# Shaping a nanobody against an Acidobacteriota methyltransferase

The target is a methyltransferase, or possibly one domain of it, from an Acidobacteriota bacterium. Its site combines an acidic helix with several loops bearing charged, polar and hydrophobic side chains.

Target: MNEKNGFTTPIRDLKIEAVLSRLHAAADAQEEEAELAARPSNLKNTQWGPDFLKDKMIPIHREQGAFLYLLARSIRAKTIIEFGTSHGLSTIYLAAAIRDNGTGGQVIGTEFVAEKMAHAQRNLEQSGLARFARIREGDARQTLRDLPDGIDMCLMDGFPPYSLEVFRLIAPRLRKGAIVVVDGTETLREPQADFLAYLTDPANGFRYTELSIGDGTGLAVKDA

Starting nanobody: QVKLQESGGGLVQPGGSLRLSCASSVPVSNLYYLGWYRQAPGKQRELVAGIRGRRRIRYADSVKGRFTISRDDAKNTVFLQMNSLTTEDTAVYYCNAIYIGIDSMVRYWGQGTQVTVSS

Structure prediction before any mutation:
């Protein structure tokens, strides 16, 4: 289907939808450019890490955004942790859910790259959602050491090799029944394989499955 | 470390069909990107079709509707079904993949397979 995915946002807020539309369109354009550039590329190896990704926009899909919003609404989430805020696309979906839940909560986001964080803040402001999100700049392995208890939901969408270490900071603060969403289980499996193994090990107290949404989406619920 | 091996090229008449295969030495389910590219004599290498993950498929405008990219995870193989071939499709076809590991991102190319469309 060549309509912009035939997608209708469940938020139904024109100001928010204008910002989301712009961000999704920018992500689509960046993806197309990267695929075309790869065709003529002579790259043999690329050392990657948080600094390599500083100028890359790797956003969730429109359907993933709707999914995140509805999940957060369904559990009436108050506190949501986001590892990997980037330009704030997923943050806006989550912050909109917090607003619409009326729970007085917020999204606590993280972003390693200062320029991306600045973009995310501007996008939240333009969508009218800035008061429902707070983005902590820097390495999530440090910035997430001080978290509230009773976290309702977390999105793991940051630098994949750090995912398990970051999640170990979040997991003790998750409430029973909290939802964990993992991005990139199809495209970024290897660099986060230890984290995915952790979620699938029944000894760790999660019920886990993978969904064929976007680049692969892991979904877990904290059982205990 | 990833090795890609193309097969299925050859000589075919206009209007005919060919199916290219690209065997991977590692599970294709763990690759970030798989693509087919082609290079005609005197021309730049160009994208034909690509898959990111399982579902993000892109085709060049010149092949849309005629070519289909697919993958078979059990066989560690990606395919390019080419229908309604024309002489403009004559080229060396290359398989391409991007692997993202713990500390590196690496692009791999196959050796290429010749497709010749001629009356």
């Amino acid at each position: 289907m060549n309509e912009k995915n035939g997608f209708t946002t469940p938020i139904r807020d024109l100001k928010i939808e204008a910002v989301l539309s712009r961000l999704h369109a920018a992500a689509d354009a960046q993806e197309e450019e990267a695929e075309l550039a790869a065709r003529p590329s002579n790259l043999k190896n690329t050392q990657w890490g948080p600094d390599f990704l500083k100028d890359k926009m790797i956003p969730i899909h429109r359907e993933q955004g709707a999914f995140l919003y509805l999940l957060a609404r369904s559990i009436r989430a108050k506190t949501i942790i986001e590892f990997g805020t980037s330009h704030g696309l997923s943050t806006i979906y989550l912050a909109a859910a917090i607003r619409d839940n009326g729970t007085g909560g917020q999204v606590i986001g993280t972003e390693f790259v200062a320029e991306k964080m600045a973009h995310a803040q501007r996008n939240l402001e333009q969508s009218g959602l800035a008061r429902f999100a707070r983005i902590r700049e820097g390495d999530a392995r440090q910035t997430l050491r001080d978290l509230p208890d009773g976290i309702d939901m977390c999105l793991m969408d940051g630098f994949p090799p750090y995912s398990l270490e970051v999640f170990r900071l979040i997991a003790p603060r998750l409430r029973k029944g909290a939802i964990v969403v993992v991005d990139g289980t199809e495209t970024l499996r290897e660099p986060q394989a230890d984290f995915l193994a952790y979620l699938t090990d029944p000894a760790n107290g999660f019920r886990y499955t993978e969904l064929s949404i976007g680049d692969g989406t892991g979904l877990a619920v904290k059982d205990a | 470390q990833v090795k890609l091996q193309e097969s299925g090229g050859g000589l075919v008449q206009p209007g005919g069909s060919l199916r290219l295969s690209c065997a991977s030495s590692v599970p294709v389910s763990n690759l970030y990107y798989l693509g087919w590219y082609r290079q005609a004599p005197g021309k730049q290498r160009e994208l034909v079709a690509g898959i990111r993950g399982r579902r993000r498929i892109r085709y060049a405008d010149s092949v849309k509707g005629r070519f289909t990219i697919s993958r078979d995870d059990a066989k560690n193989t990606v395919f390019l079904q080419m229908n309604s071939l024309t002489t403009e499709d004559t080229a060396v076809y290359y398989c391409n993949a991007i692997y993202i590991g713990i500390d590196s991102m690496v692009r791999y190319w196959g050796q290429g397979t010749q497709v010749t469309v001629s009356s």

Numbering is sequential along each chain, with no antibody scheme. Every structure and outcome here comes from prediction, not from the lab. Each round alters the best design so far, called the reference.

## 1. R55N

Binder R55, in CDR2, rests against target S212. Is R55N likely to strengthen binding? No, it is probably neutral. Asparagine finds no lasting partner, while binder V106 picks up target K44 and binder W109 picks up target R39. The S212 contact looks dispensable, and the starting design remains the reference.

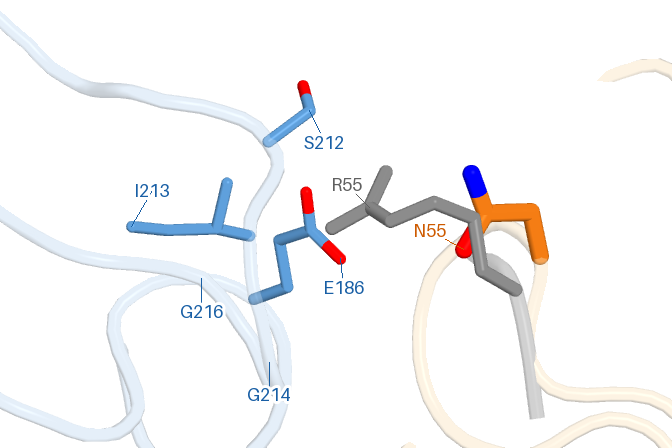
R55N near target E186, S212 and I213, with the old side chain gray, the new one orange and target residues blue. Only one of the repeated predictions is pictured each time, with dashes for its possible hydrogen bonds; the description keeps to bonds found in a majority of the models.

## 2. I102V

Binder I102, in CDR3, grazes target W48, P161 and P191. What is the expected affinity change for I102V? None to speak of. Valine hydrogen-bonds to target W48 through its backbone, and binder D103 adds another such bond, but these bring no evident benefit. The reference stays.

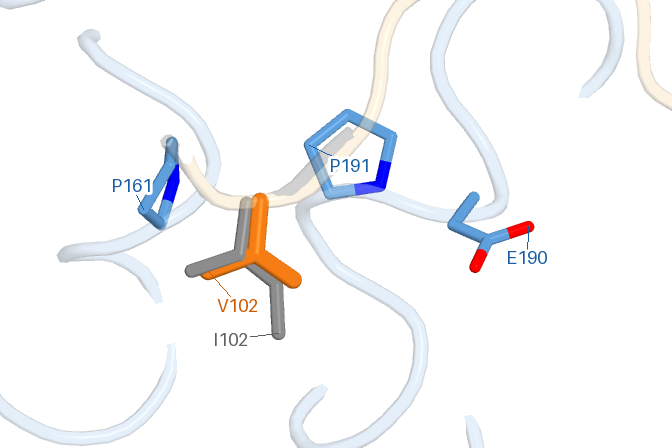
I102V beside target P161, E190 and P191.

## 3. Y33R+Y99D

Binder Y33 (CDR1) lies against target E35, and binder Y99 (CDR3) against target E190. Gain, loss or no change from Y33R+Y99D? A predicted loss. R33 forms salt bridges with target E31 and E35, but D99 puts a negative charge beside E190. Repulsion may outweigh the new bridges, though losing either ring could also matter. Both tyrosines stay.

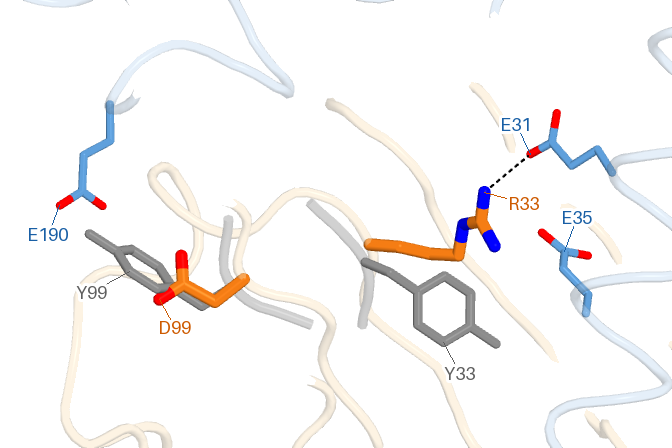
Y33R+Y99D with target E31, E35 and E190.

## 4. S104H

Binder S104, in CDR3, only brushes target T46 and W48. Does S104H reduce affinity? No, the prediction leaves it as is. Histidine skims the same residues, suggesting that its ring finds nothing to grip. Serine stays.

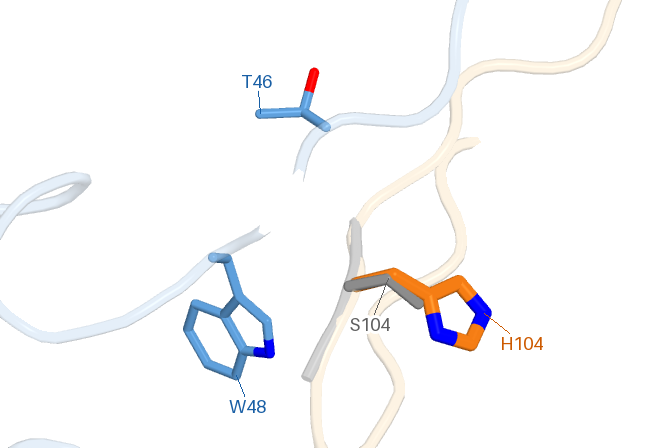
S104H near target T46 and W48.

## 5. R55H+R58F

In CDR2, binder R55 touches target S212, while binder R58 lies along target E32 and E35, forming a salt bridge with the latter. Is R55H+R58F likely to strengthen binding? Yes, likely, and this becomes the reference.

The pose shifts. H55 grazes target H61, and F58 spreads across target E31, E32 and E35. Binder Y37, R56 and D103 gain contacts with target L43, D28 and W48 respectively, while binder R54 stops packing against target E186. A ring may suit the glutamates' hydrocarbon stems, but neither substitution is tested alone.

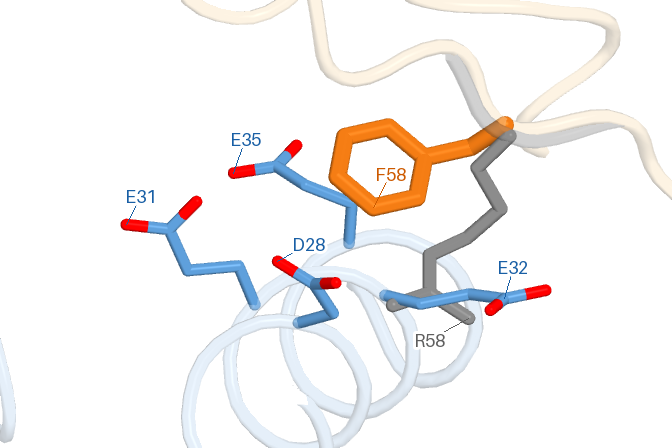
R58F by target D28, E31, E32 and E35, with the old binder overlaid on the new pose.

## 6. I57G

Binder I57, in CDR2, has no stable contact with the target. What is the expected affinity change for I57G? An increase, so it is carried forward. Glycine makes no contact either, but binder H55 now hydrogen-bonds to target H61, and framework R45 reaches target L43. The effect is presumably indirect, with a more flexible backbone letting CDR2 settle differently.

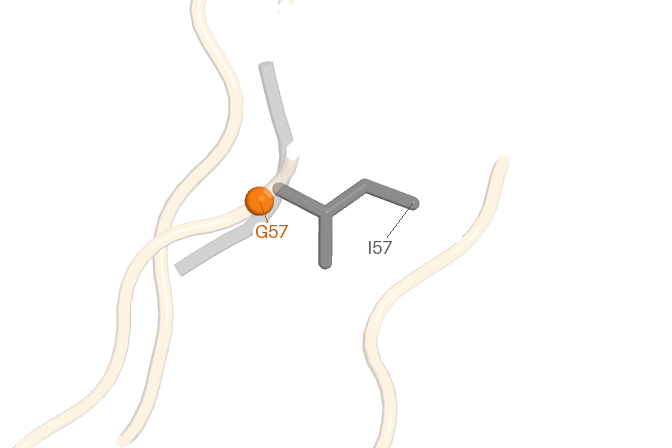
I57G, with no target residue near enough to draw.

## 7. Y32S+F58W

Binder Y32, in CDR1, leans on target I58, while binder F58 has no steady partner in the current model. Gain, loss or no change from Y32S+F58W? A large predicted loss, and the pair is dropped.

S32 hydrogen-bonds to the backbone of target T187 and W58 meets target E35, but binder R45 leaves target L43. Serine may be too small or tryptophan too bulky; the contacts do not settle which.

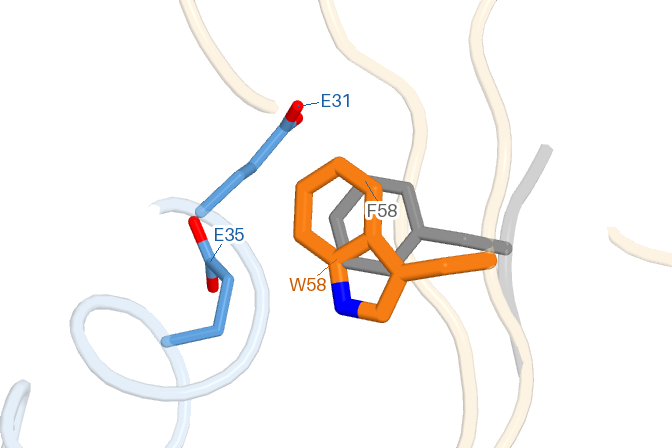
F58W near target E31 and E35, with the old binder overlaid on the new pose.

## 8. S29T+N30R

Binder S29 and N30, in CDR1, both skim target E186 and T187. Does S29T+N30R reduce affinity? No, it is expected to hold steady. T29 settles against E186, and R30 forms a salt bridge with target E190 while pressing against the positive target R189. Attraction and repulsion may cancel. Neither substitution is kept.

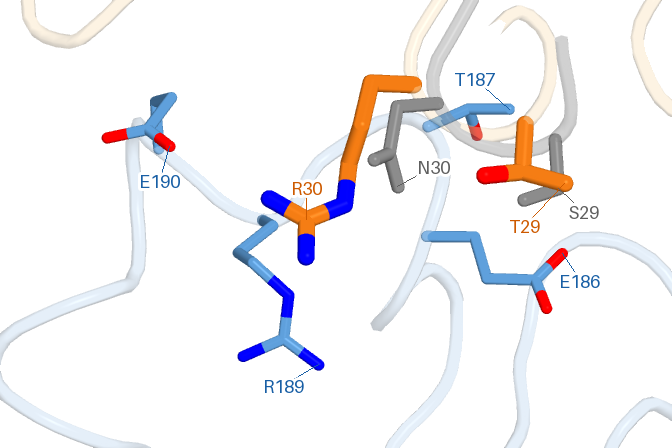
S29T+N30R with target E186, T187, R189 and E190.

## 9. I102V

Binder I102 now sits against target E190. Is I102V likely to strengthen binding in this setting? No, it is probably neutral. Valine keeps that contact, so isoleucine's extra carbon seems to add little. The reference is unchanged.

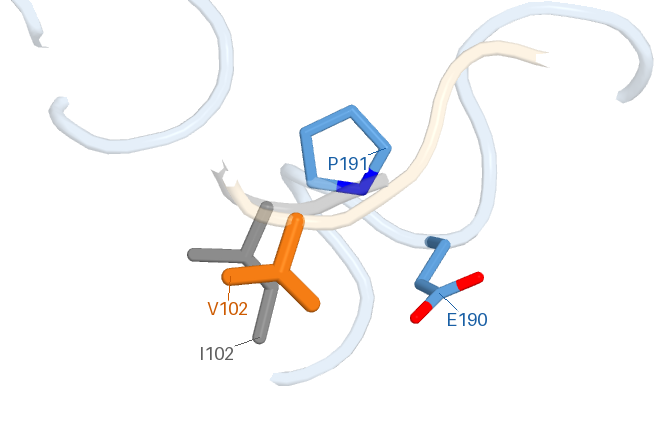
I102V beside target E190 and P191.

## 10. N30R

Binder N30 lightly touches target E186 and T187. What is the expected affinity change for N30R alone? Essentially none. Arginine again pairs with target E190 beside the like-charged R189, plausibly an even trade. The pose shifts, with binder Y32 moving from target I58 to T187 and binder R45 losing target L43. Asparagine stays.

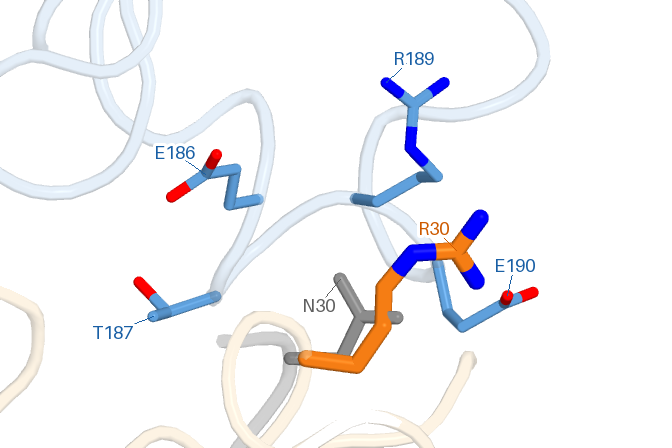
N30R among target E186, T187, R189 and E190.

## 11. L31K+R52H+D103S

Binder L31 grazes target T187, binder R52 forms a salt bridge with target D215, and binder D103 brushes target W48 and G49. Gain, loss or no change from L31K+R52H+D103S? A large predicted loss, so all are discarded.

The variant has no reliable placement on the target, leaving no new contacts to interpret. Removing the D215 bridge is a plausible cause, but the other substitutions could share the blame.

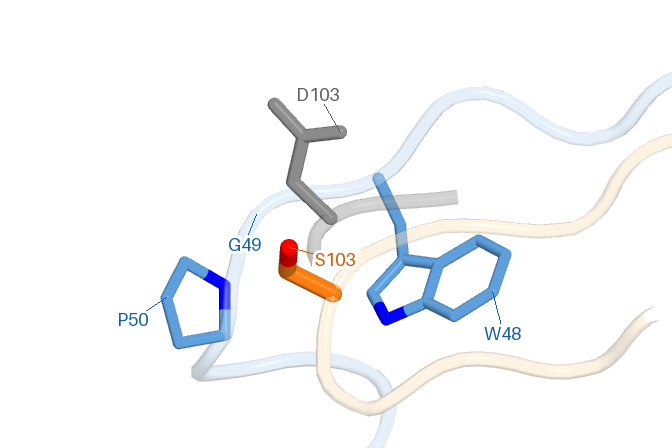
D103S near target W48, G49 and P50, with the variant overlaid on the earlier design's pose.

## 12. G53N+H55R+S104G

Binder G53 barely reaches target D215, binder H55 hydrogen-bonds to target H61, and binder S104 rests on target Q47. Does G53N+H55R+S104G reduce affinity? No, it is predicted to raise it, making this the new reference.

N53 hydrogen-bonds to target E186. The restored R55 keeps the H61 bond and forms a salt bridge with target D28, despite the nearby positive target R62. G104 makes only glancing contact. Binder R54 also bonds to the backbone of target S212, and the backbone of binder I102 to target E190. This richer polar network probably helps, though no single substitution can claim the gain.

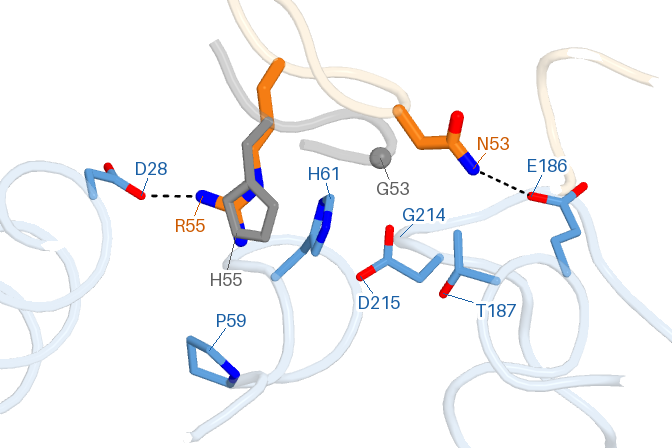
G53N+H55R with target D28, H61, E186 and D215.

## 13. I102V

Binder I102 now bonds through its backbone to target W48 and E190, and also rests against E190. Is I102V likely to strengthen binding here? No, it is probably neutral. Valine loses the E190 bond but keeps the rest, and binder R52 gains contact with target E31. Either branched side chain appears adequate, and isoleucine stays.

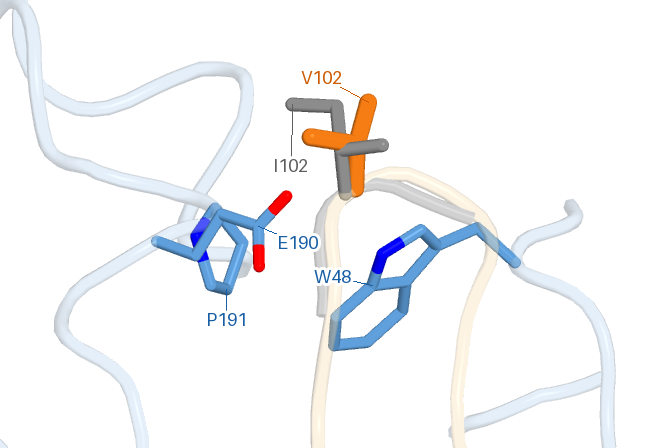
I102V with target W48, E190 and P191.

## 14. S29T

Binder S29 sits at the fringe of target E186 and T187. What is the expected affinity change for S29T alone? Nothing appreciable. Threonine remains just as peripheral, so its methyl group likely has little to do. Binder R55 is no longer close to target R62, with no evident benefit. The reference holds.

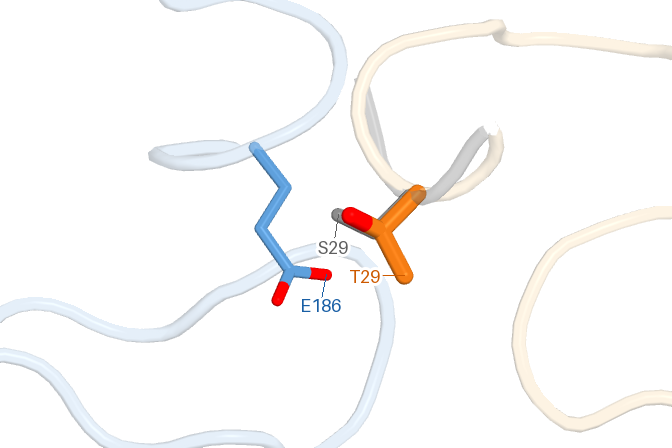
S29T near target E186.

## 15. Y32R

Binder Y32 now lies against target E31 and hydrogen-bonds to it. Gain, loss or no change from Y32R? No predicted change. Arginine forms salt bridges with target E31 and D215, and binder R52 also pairs with E31. These charge pairs may simply replace what the ring provided. Tyrosine stays.

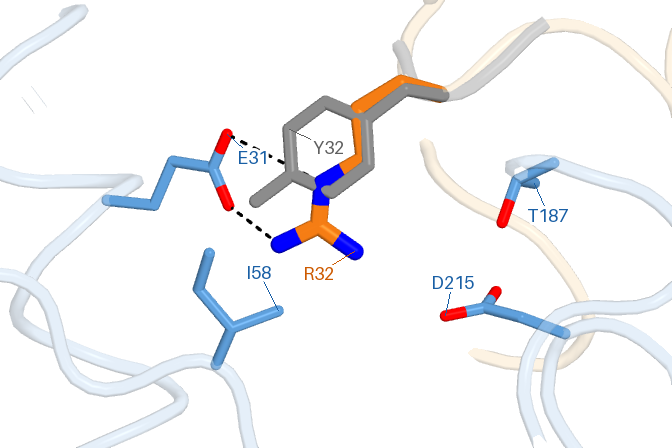
Y32R among target E31, I58, T187 and D215.

## 16. S29K+G104R+V106E

Binder S29 skims target E186 and T187, binder G104 skims target T46, Q47 and W48, and binder V106 rests on target N45. Does S29K+G104R+V106E reduce affinity? No, the model leaves it about level.

K29 lies against E186, R104 stays peripheral and E106 still meets N45. Framework Q44 gains target P40, while binder I102 loses its bond to target E190. None of the new charges forms a salt bridge, which may explain the indifference. None is kept.

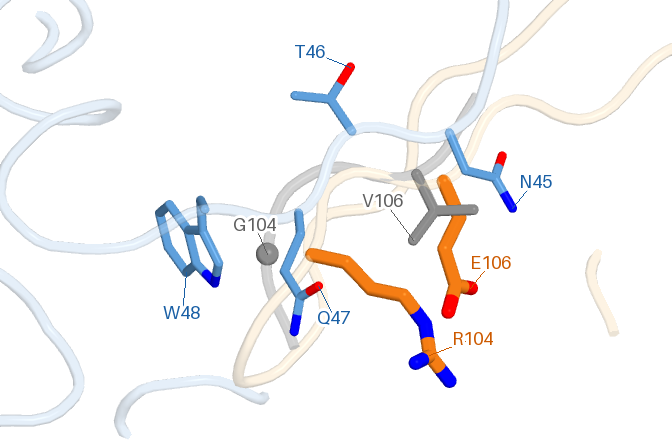
G104R+V106E along target N45, T46, Q47 and W48.

## 17. R54S+Y59S+V106A

Binder R54 forms a salt bridge with target E186, bonds to the backbone of target S212 and G214, and lies against S212 and I213. Binder Y59 grazes target L36, and binder V106 rests on target N45. Is R54S+Y59S+V106A likely to strengthen binding? No, it probably weakens it, and the reference stands.

S54 merely brushes target H61, S59 has no lasting partner and A106 hardly reaches N45. Binder R52 and N53 gain contacts with target E31 and T187 respectively. Losing R54's network is the likeliest cause, though it is not tested separately.

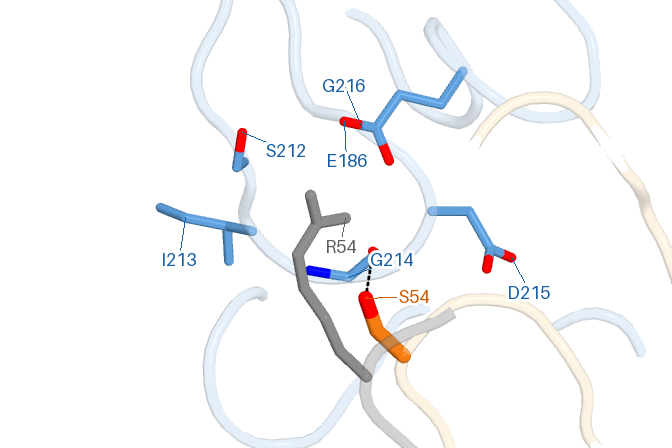
R54S beside target E186, S212, I213 and G214.

## What this target wants

The best design comes from round 12 and differs from the start by G53N+I57G+R58F+S104G. Its modelled interface is confident, and its predicted binding is far better than the starting nanobody's.

Final nanobody: QVKLQESGGGLVQPGGSLRLSCASSVPVSNLYYLGWYRQAPGKQRELVAGIRNRRRGFYADSVKGRFTISRDDAKNTVFLQMNSLTTEDTAVYYCNAIYIGIDGMVRYWGQGTQVTVSS

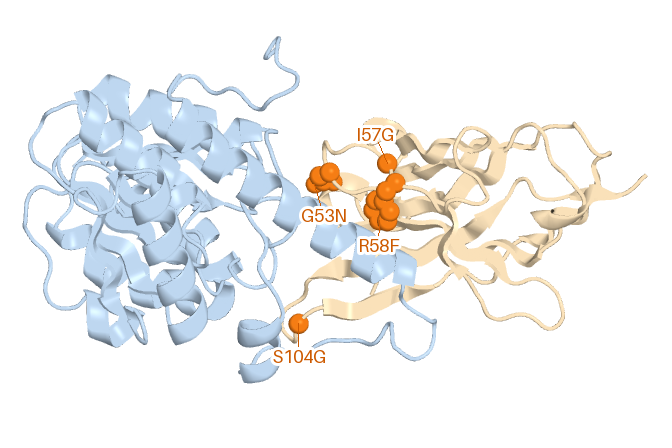
The final complex, with the target pale blue, the binder pale orange and side chains that differ from the start as orange spheres.

The predictions favor a positive, polar CDR2. Binder R52, R54 and R55 pair with target D215, E186 and D28 respectively, and binder N53 adds a hydrogen bond to E186. Glycine at binder position 57 helps without touching the target. Along the acidic helix, the best model uses aromatic rings, with binder Y32, Y33, Y37 and F58 covering target E31, E32 and E35, although arginine also serves at 32.

In CDR3, the models favor hydrophobic packing and backbone hydrogen bonds. Binder Y99 meets target E190, binder I100 sits on target W48 and L188, and binder M105 on target F52. The backbone of binder residues 101 to 103 bonds to W48, and binder R107 pairs with target E35. Binder positions 29, 30 and 104 tolerate varied side chains, and 102 accepts isoleucine or valine.

The combinations that fare worse suggest avoiding an acid at binder position 99, replacing R52 or R54 with shorter residues, or pairing serine at 32 with tryptophan at 58. Extra salt bridges alone do not reliably improve predicted binding, even against so acidic a site.